# Mutations in a minibinder against a Caulobacteraceae nuclease domain

The site posed a problem of mixed chemistry: nonpolar side chains lay among charged and amide groups, spread over helices, strands and loops. A binder covering such a surface has to exclude water from the nonpolar parts while leaving the polar groups paired or solvated. The target was the Phage-Barnase-EndoU-ColicinE5/D-RelE like nuclease 3 domain-containing protein from Caulobacteraceae, possibly one domain of it. All structures and binding outcomes here were computed, and none was measured experimentally.

Target sequence: MAKYRPLACGPVAVAKVNEAWGLNLPPGNAYFSASAQEHAEDRHPVEFATCVANIDRILQFPEWVERSPNQRDGFALIRRVNLGKDILLVALKIKPDEQGRYIISSTYKVTPHDIETRVSKGYAKPV

Starting binder, 63 residues: MIDELIKLFQEASEIFYQEFYKFISSLSESFSEKEYSKYQKLTKPLVKLEKLIKKLIKEEEKQ

A model of the two together, with the target as the first chain:
Amino acid sequence: MAKYRPLACGPVAVAKVNEAWGLNLPPGNAYFSASAQEHAEDRHPVEFATCVANIDRILQFPEWVERSPNQRDGFALIRRVNLGKDILLVALKIKPDEQGRYIISSTYKVTPHDIETRVSKGYAKPV
Amino acid sequence: MIDELIKLFQEASEIFYQEFYKFISSLSESFSEKEYSKYQKLTKPLVKLEKLIKKLIKEEEKQ
């Protein structure tokens, strides 16, 4: 019996990504495959449950959007949860699949210092 | 008092999210996107409480 179920995670705040980075991403929902979930939990076991439980809020109401020069085929949405106790990131492929879905590649926690660094380098922008 | 409320909320929400994930994981071997959306509604009371606490924090900052 599989531990992970594929998850349809709802709409992605692409309008915020488009405005921040001058893109024209179409509207679409996020998809979090069983294999991507396994990968995320293997690498980030402590925060995985919290990330999955909040994934819809991160996708729809991000506080930062990220486009890294080292990973131009993706973007990330970042949000504080639990009254600022955790800052959570969801990474997605920028090109939708054939069904028009944005494929989630990973999710994990970041620190305030990580955000400051990403913003100072111009890789992330507040929204 | 408000600091104690923030800490209590953060502790309670962490427990809730762990139990929420266990609940989601215990469902049938497969389910539709529609079924997942229904279960996400289980977080609504916690989200409402978080919003109320944010409002209380904002009001205390005005004093």
């Amino acid at each position: 019996m599989a531990k992970y179920r594929p998850l349809a995670c709802g709409p992605v705040a692409v309008a915020k990504v488009n405005e921040a980075w001058g893109l024209n991403l179409p509207p679409g929902n996020a998809y979090f495959s069983a294999s991507a979930q396994e990968h995320a939990e293997d690498r980030h076991p402590v925060e995985f449950a919290t990330c999955v439980a909040n994934i819809d809020r991160i996708l729809q109401f991000p506080e930062w959007v990220e486009r890294s020069p080292n990973q131009r085929d993706g973007f990330a949405l970042i949000r504080r949860v639990n009254l600022g106790k955790d800052i959570l990131l969801v990474a997605l492929k920028i090109k939708p699949d054939e069904q028009g879905r944005y494929i989630i590649s990973s999710t994990y926690k970041v620190t305030p210092h990580d955000i400051e660094t990403r913003v100072s380098k111009g890789y992330a922008k507040p929204v | 008092m408000i600091d104690e409320l923030i800490k209590l909320f953060q502790e309670a929400s962490e427990i809730f999210y762990q139990e929420f994930y266990k609940f989601i994981s215990s469902l049938s071997e497969s389910f539709s996107e529609k079924e997942y959306s229904k279960y996400q509604k289980l977080t609504k009371p916690l989200v409402k409480l978080e919003k109320l606490i944010k409002k209380l924090i904002k009001e205390e900052e005005k004093q």

The binder faced the target with two helices and their connecting loop. Each variant was compared with its parent sequence, the best design up to that point.

## K54->Y

K54->Y in binder helix 2 left the ranking about the same and was not kept. The lysine had rested against target L83, near the likewise positive R79. Tyrosine would remove that repulsion, but the variant could not be placed reliably, so its contacts were unknown.

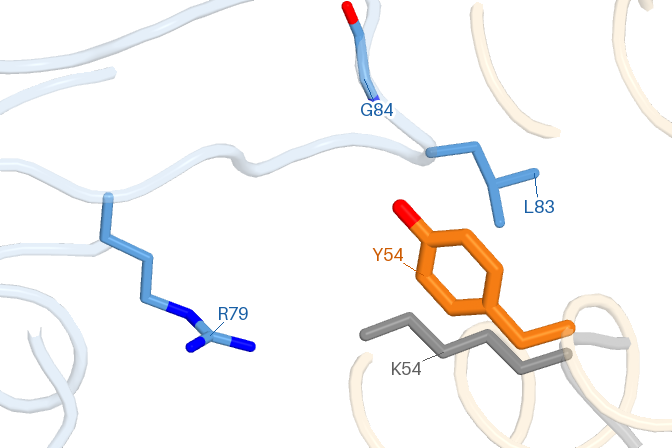
K54->Y near target R79, L83 and G84, with the old side chain gray, the new one orange and target residues blue. In every panel, a dashed line is a polar contact in that particular model; the text follows the consensus of the predictions, so the two can differ.

## F9->R and E50->D

F9->R with E50->D ranked worse than the parent sequence. Binder F9 had covered target N82 and L83, while binder E50 hydrogen-bonded to their backbone and formed a salt bridge with target R57. No dependable pose emerged. Aspartate may have been too short, or arginine unsuited to the leucine surface.

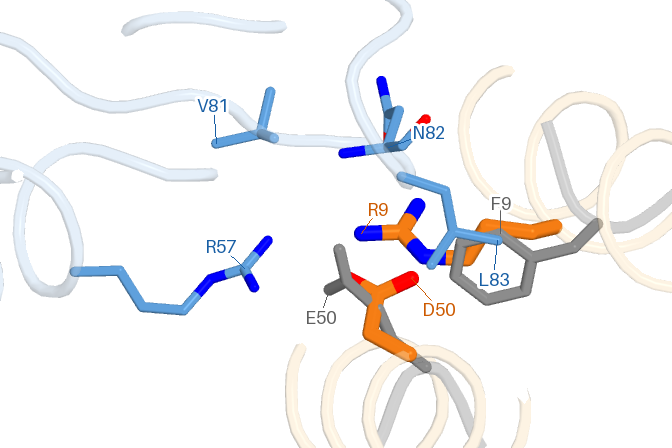
F9->R and E50->D overlaid on the parent pose, with target R57, V81, N82 and L83.

## Y36->W

Y36->W in helix 2 was predicted to be harmless, but was not adopted. The larger ring kept the tyrosine's contact with target L7 and also reached V52, without evident benefit.

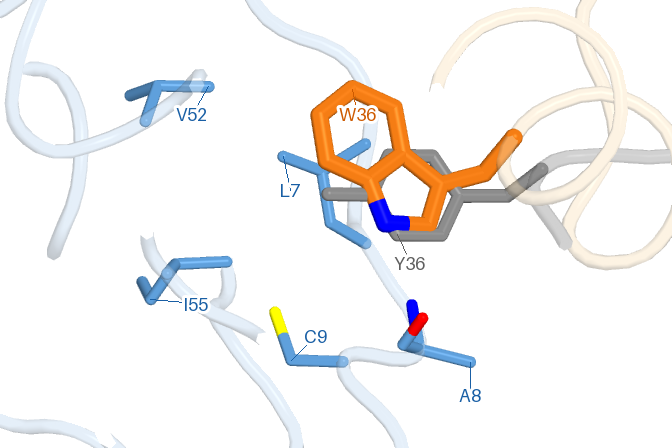
Y36->W beside target L7, A8 and V52.

## Q10->H

The Q10->H variant scored level with the parent sequence, which was retained. In helix 1, histidine reproduced glutamine's hydrogen bond to the target N82 backbone and its packing against K85. An added hydrogen bond from binder Y17 to target N82 brought no apparent advantage.

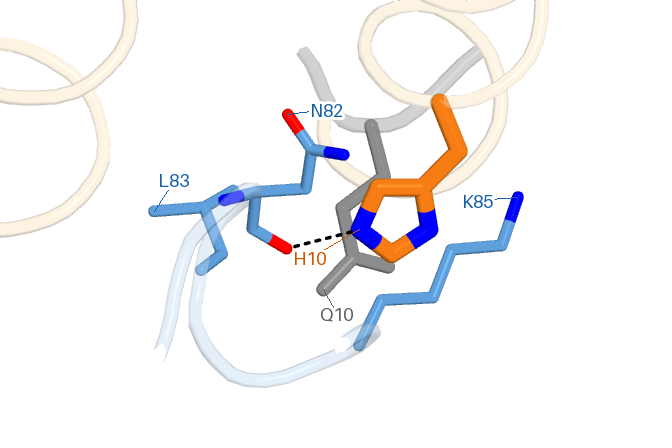
Q10->H with target N82, L83 and K85.

## Y17->F and S26->L

Predicted affinity decreased with Y17->F and S26->L. Binder Y17 had lain against target T50, A53 and N54 and hydrogen-bonded to N54 and R57, whereas S26 in the binder loop had no stable partner. Losing the tyrosine hydroxyl was one possible cause, but the pose was uncertain and neither mutation was tested alone.

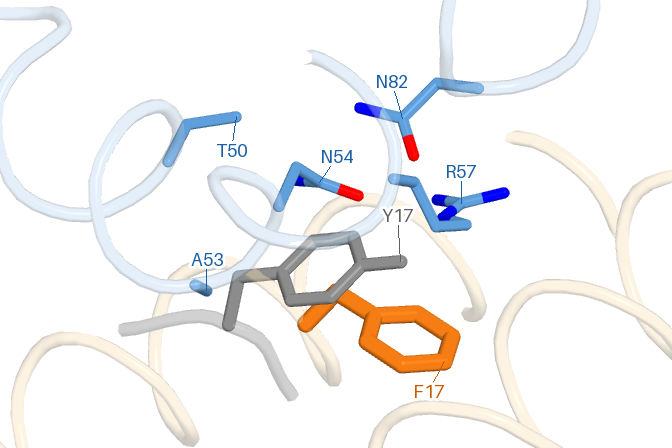
Y17->F superimposed on the parent pose, near target T50, A53, N54 and R57.

## Y21->G

Y21->G ranked far better and became the parent sequence. The helix 1 tyrosine had packed against target F48, A49 and V52, whereas glycine only grazed A49, V52 and A53. The binder shifted: its Q10 engaged target N82 more extensively, its Q18 hydrogen-bonded to the target V46 backbone, and its Y17 lost the bond to target N54. Glycine usually costs helix stability, so the gain suggested that the bulky ring had prevented a better seating against the target helix.

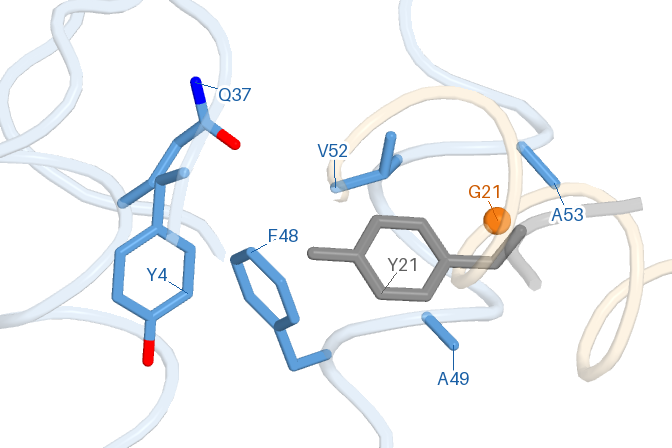
Y21->G facing target F48, A49, V52 and A53.

## F20->Y and T43->K

Together, F20->Y and T43->K were predicted to be helpful and were carried forward. Neither position had made steady contact in the parent sequence. Now binder Y20 packed against target A53, and K43 in helix 2 formed a salt bridge with target D56, a pairing suited to lysine's length and charge. Either could have outweighed the lost contacts of binder Q18 with target V46 and binder V47 with target R57.

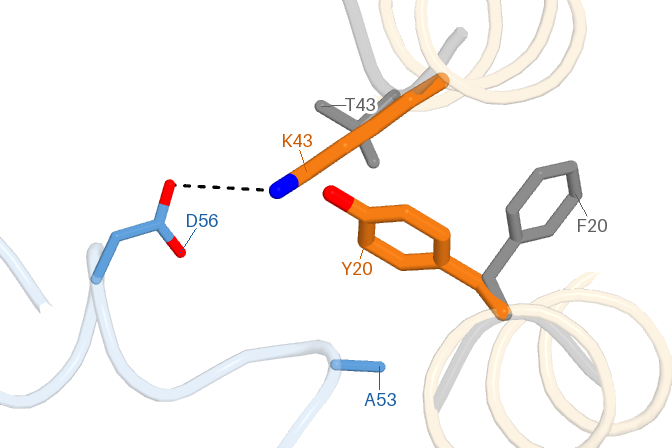
F20->Y and T43->K with target A53 and D56.

## E14->G

E14->G in helix 1 made little difference to the ranking and was set aside. Glutamate had hydrogen-bonded to target T50 but sat near the negative D86, while glycine merely brushed target N82. The lost bond and the relieved repulsion may have cancelled.

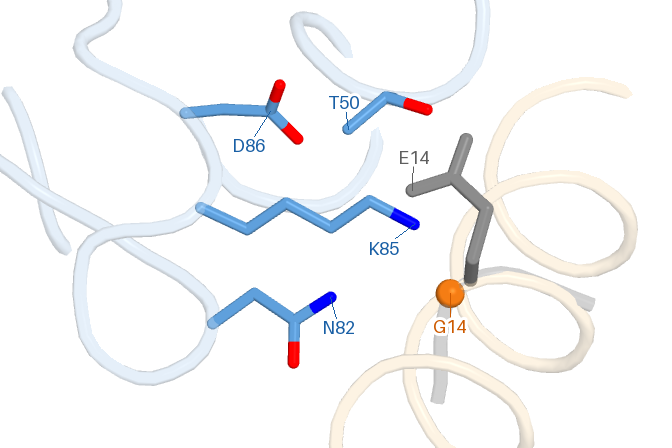
E14->G among target T50, N82, K85 and D86.

## L27->W and E50->V

The variant carrying L27->W and E50->V scored far below the parent sequence. In the binder loop, L27 had lain along target A2 through R5, pairing its backbone with that of K3. Tryptophan may have crowded this segment, and valine could not replace the glutamate's bonds to target R57, N82 and L83. Without a reliable pose, both explanations remained tentative.

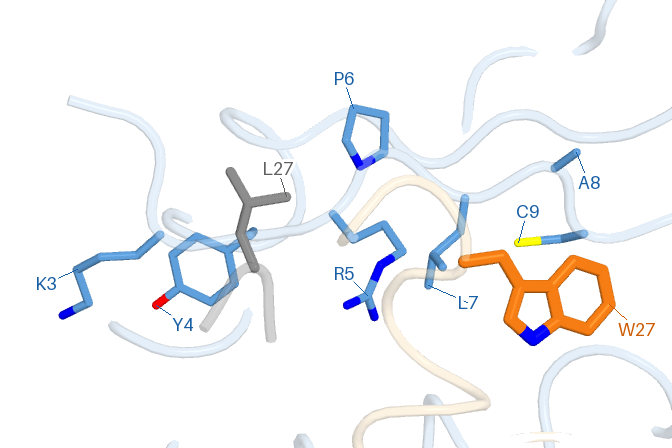
L27->W laid onto the parent pose, alongside target K3 through C9.

## F9->N and E50->V

F9->N with E50->V was predicted to be very harmful. Both original residues had packed against target L83, and the variant had no trustworthy pose. A second large drop involving E50->V pointed toward the missing carboxylate, although loss of the F9 ring could also have contributed.

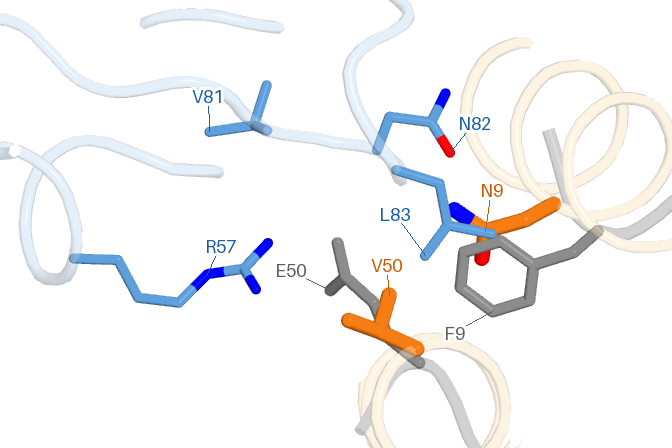
F9->N and E50->V mapped onto the parent pose, with target R57, V81, N82 and L83.

## Q18->P and P45->A

Predicted affinity increased with Q18->P and P45->A, and both entered the parent sequence. Binder Q18 had hydrogen-bonded to target T50, whereas proline only skimmed A49 and T50. Position 45 had no steady contact before or after.

Elsewhere, binder F9 gained packing against target N82, and binder E14 hydrogen-bonded to N82 and packed against target K85. Binder Q10 and S13 gave up hydrogen bonds to N82, and binder Y17 left target T50. Proline disrupts helical hydrogen bonding, so its introduction may have adjusted helix 1, or its removal may have steadied helix 2. The effects were not separated.

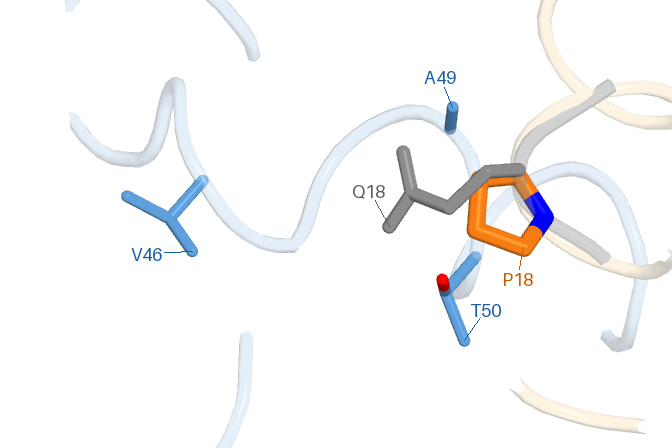
Q18->P near target V46, A49 and T50.

## K43->R

K43->R ranked about equally, so lysine stayed. Arginine preserved the salt bridge with target D56, although the hydrogen bond to the target A53 backbone was lost and several other contacts rearranged. Positive charge seemed to matter more here than side-chain shape.

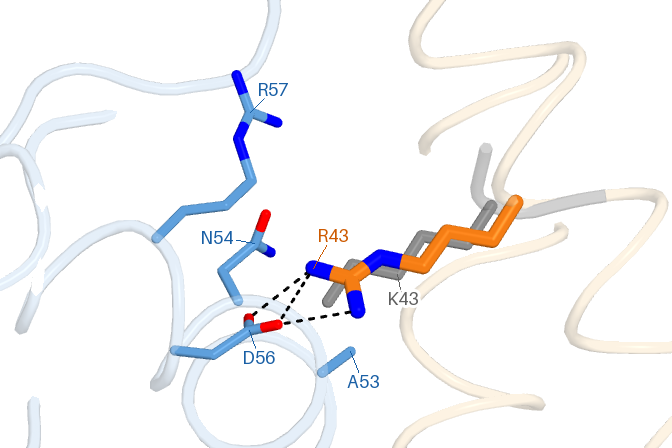
K43->R with target A53, N54, D56 and R57.

## Y17->N and S26->E

Y17->N with S26->E was predicted to be neutral and was not retained. Binder N17 packed against target T50 and A53, where tyrosine had met A53 and N54. Binder E26 kept the backbone hydrogen bond to target R5. In this parent sequence, position 17 apparently needed neither the ring nor its hydroxyl, which cautioned against blaming the earlier decline on Y17->F alone.

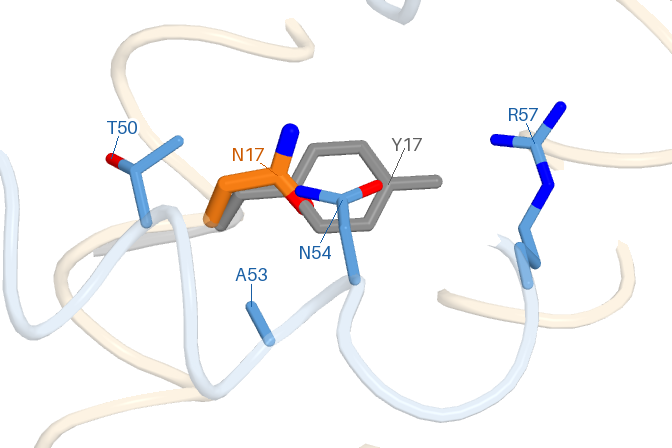
Y17->N opposite target T50, A53, N54 and R57.

## Y20->S

Y20->S alone ranked far worse. Tyrosine had covered target A53, and the serine variant could not be positioned with confidence. Because serine also carries a hydroxyl, the ring's reach and nonpolar contact with the alanine methyl group were the likelier loss.

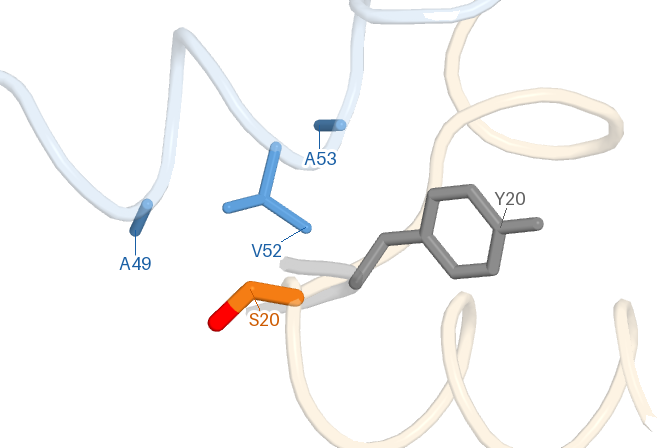
Y20->S beside target A49, V52 and A53.

## K22->H

Predicted affinity was essentially unchanged by K22->H, which was not kept. Both residues made only glancing contact with target A49, consistent with a peripheral position on helix 1. Binder S25 gained a hydrogen bond to target Q37, to no evident effect.

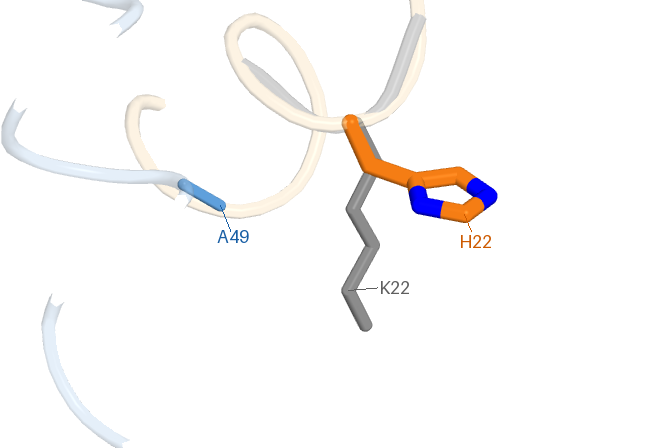
K22->H next to target A49.

## I24->H and E50->P

With I24->H and E50->P, predicted affinity decreased sharply. Binder I24 had packed against target V52 and bonded through its backbone to target R5. No reliable pose was obtained. Histidine may have been too polar for that patch, while proline removed the E50 carboxylate and could have distorted helix 2.

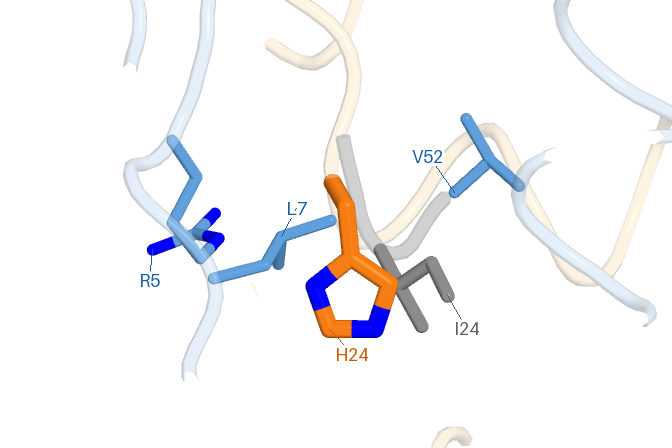
I24->H overlaid on the parent pose, with target R5, L7 and V52.

## S25->F

S25->F at the end of helix 1 scored on a par with the parent sequence and was not adopted. Phenylalanine kept the backbone pairing with target R5 and added packing against target Y4, F48, A49 and V52. The contacts did not explain the absence of a gain.

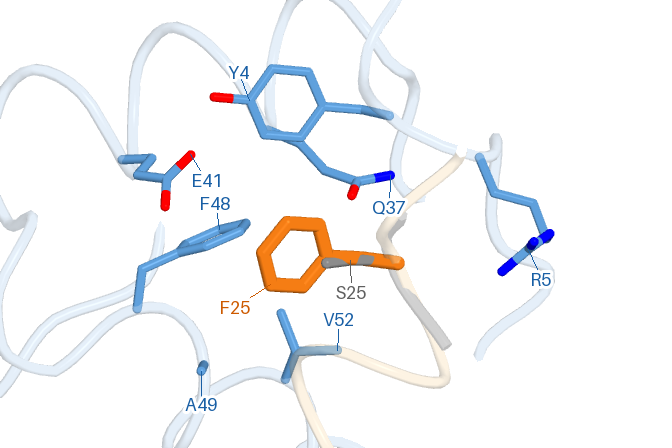
S25->F among target Y4, R5, F48, A49 and V52.

## I6->V and L27->Y

I6->V with L27->Y was predicted to be harmless but did not replace the parent sequence. Like isoleucine, binder V6 reached target L83. Binder Y27 lost packing against target Y4 and R5 but still met A2 and K3, and the preserved backbone bond to K3 may have accounted for the tolerance.

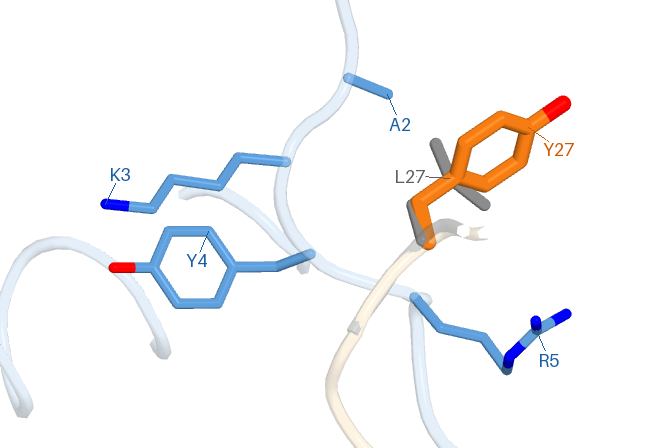
L27->Y along target A2, K3, Y4 and R5.

## The final design: Q18->P, F20->Y, Y21->G, T43->K and P45->A

The best design carried these five mutations. It ranked far better than the starting binder, and its interface was predicted with confidence.

Final sequence: MIDELIKLFQEASEIFYPEYGKFISSLSESFSEKEYSKYQKLKKALVKLEKLIKKLIKEEEKQ

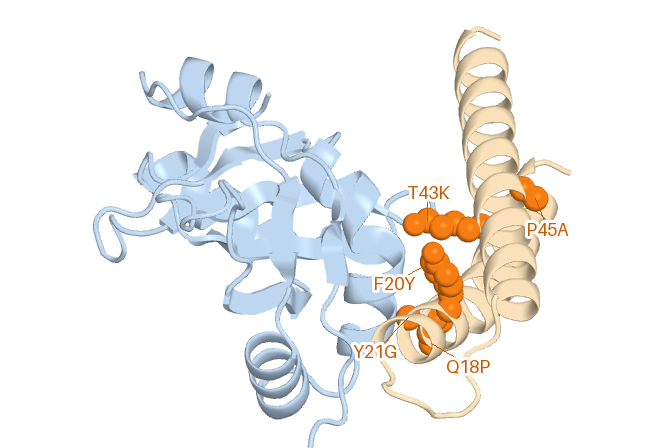
The whole final complex, with the target pale blue, the binder pale orange and side chains that differ from the start as orange spheres.

## What the predictions favored

Against the target helix bearing A49, V52 and A53, the predictions favored minimal bulk at binder position 21 and an aromatic ring at position 20. These were the clearest preferences, each supported by a single mutation with a large effect. A positive residue at position 43, either lysine or arginine, complemented target D56, although its benefit was never isolated. Binder P18 and A45 were favored as a pair.

At target R57, N82 and L83, the predictions favored glutamate at binder position 50, with the binder's nonpolar I6, F9 and I53 around L83. Every variant that replaced E50 ranked worse or far worse, though each carried a second mutation. Binder residues 24 to 27 held target K3 and R5 through backbone hydrogen bonds, and positions 25 to 27 accepted some different side chains.

Larger rings at binder positions 25 and 36 added contact without predicted benefit. The changes to avoid were restoring tyrosine at position 21, shrinking Y20 to a small polar residue and, less certainly, replacing E50 or making F9 or I24 polar.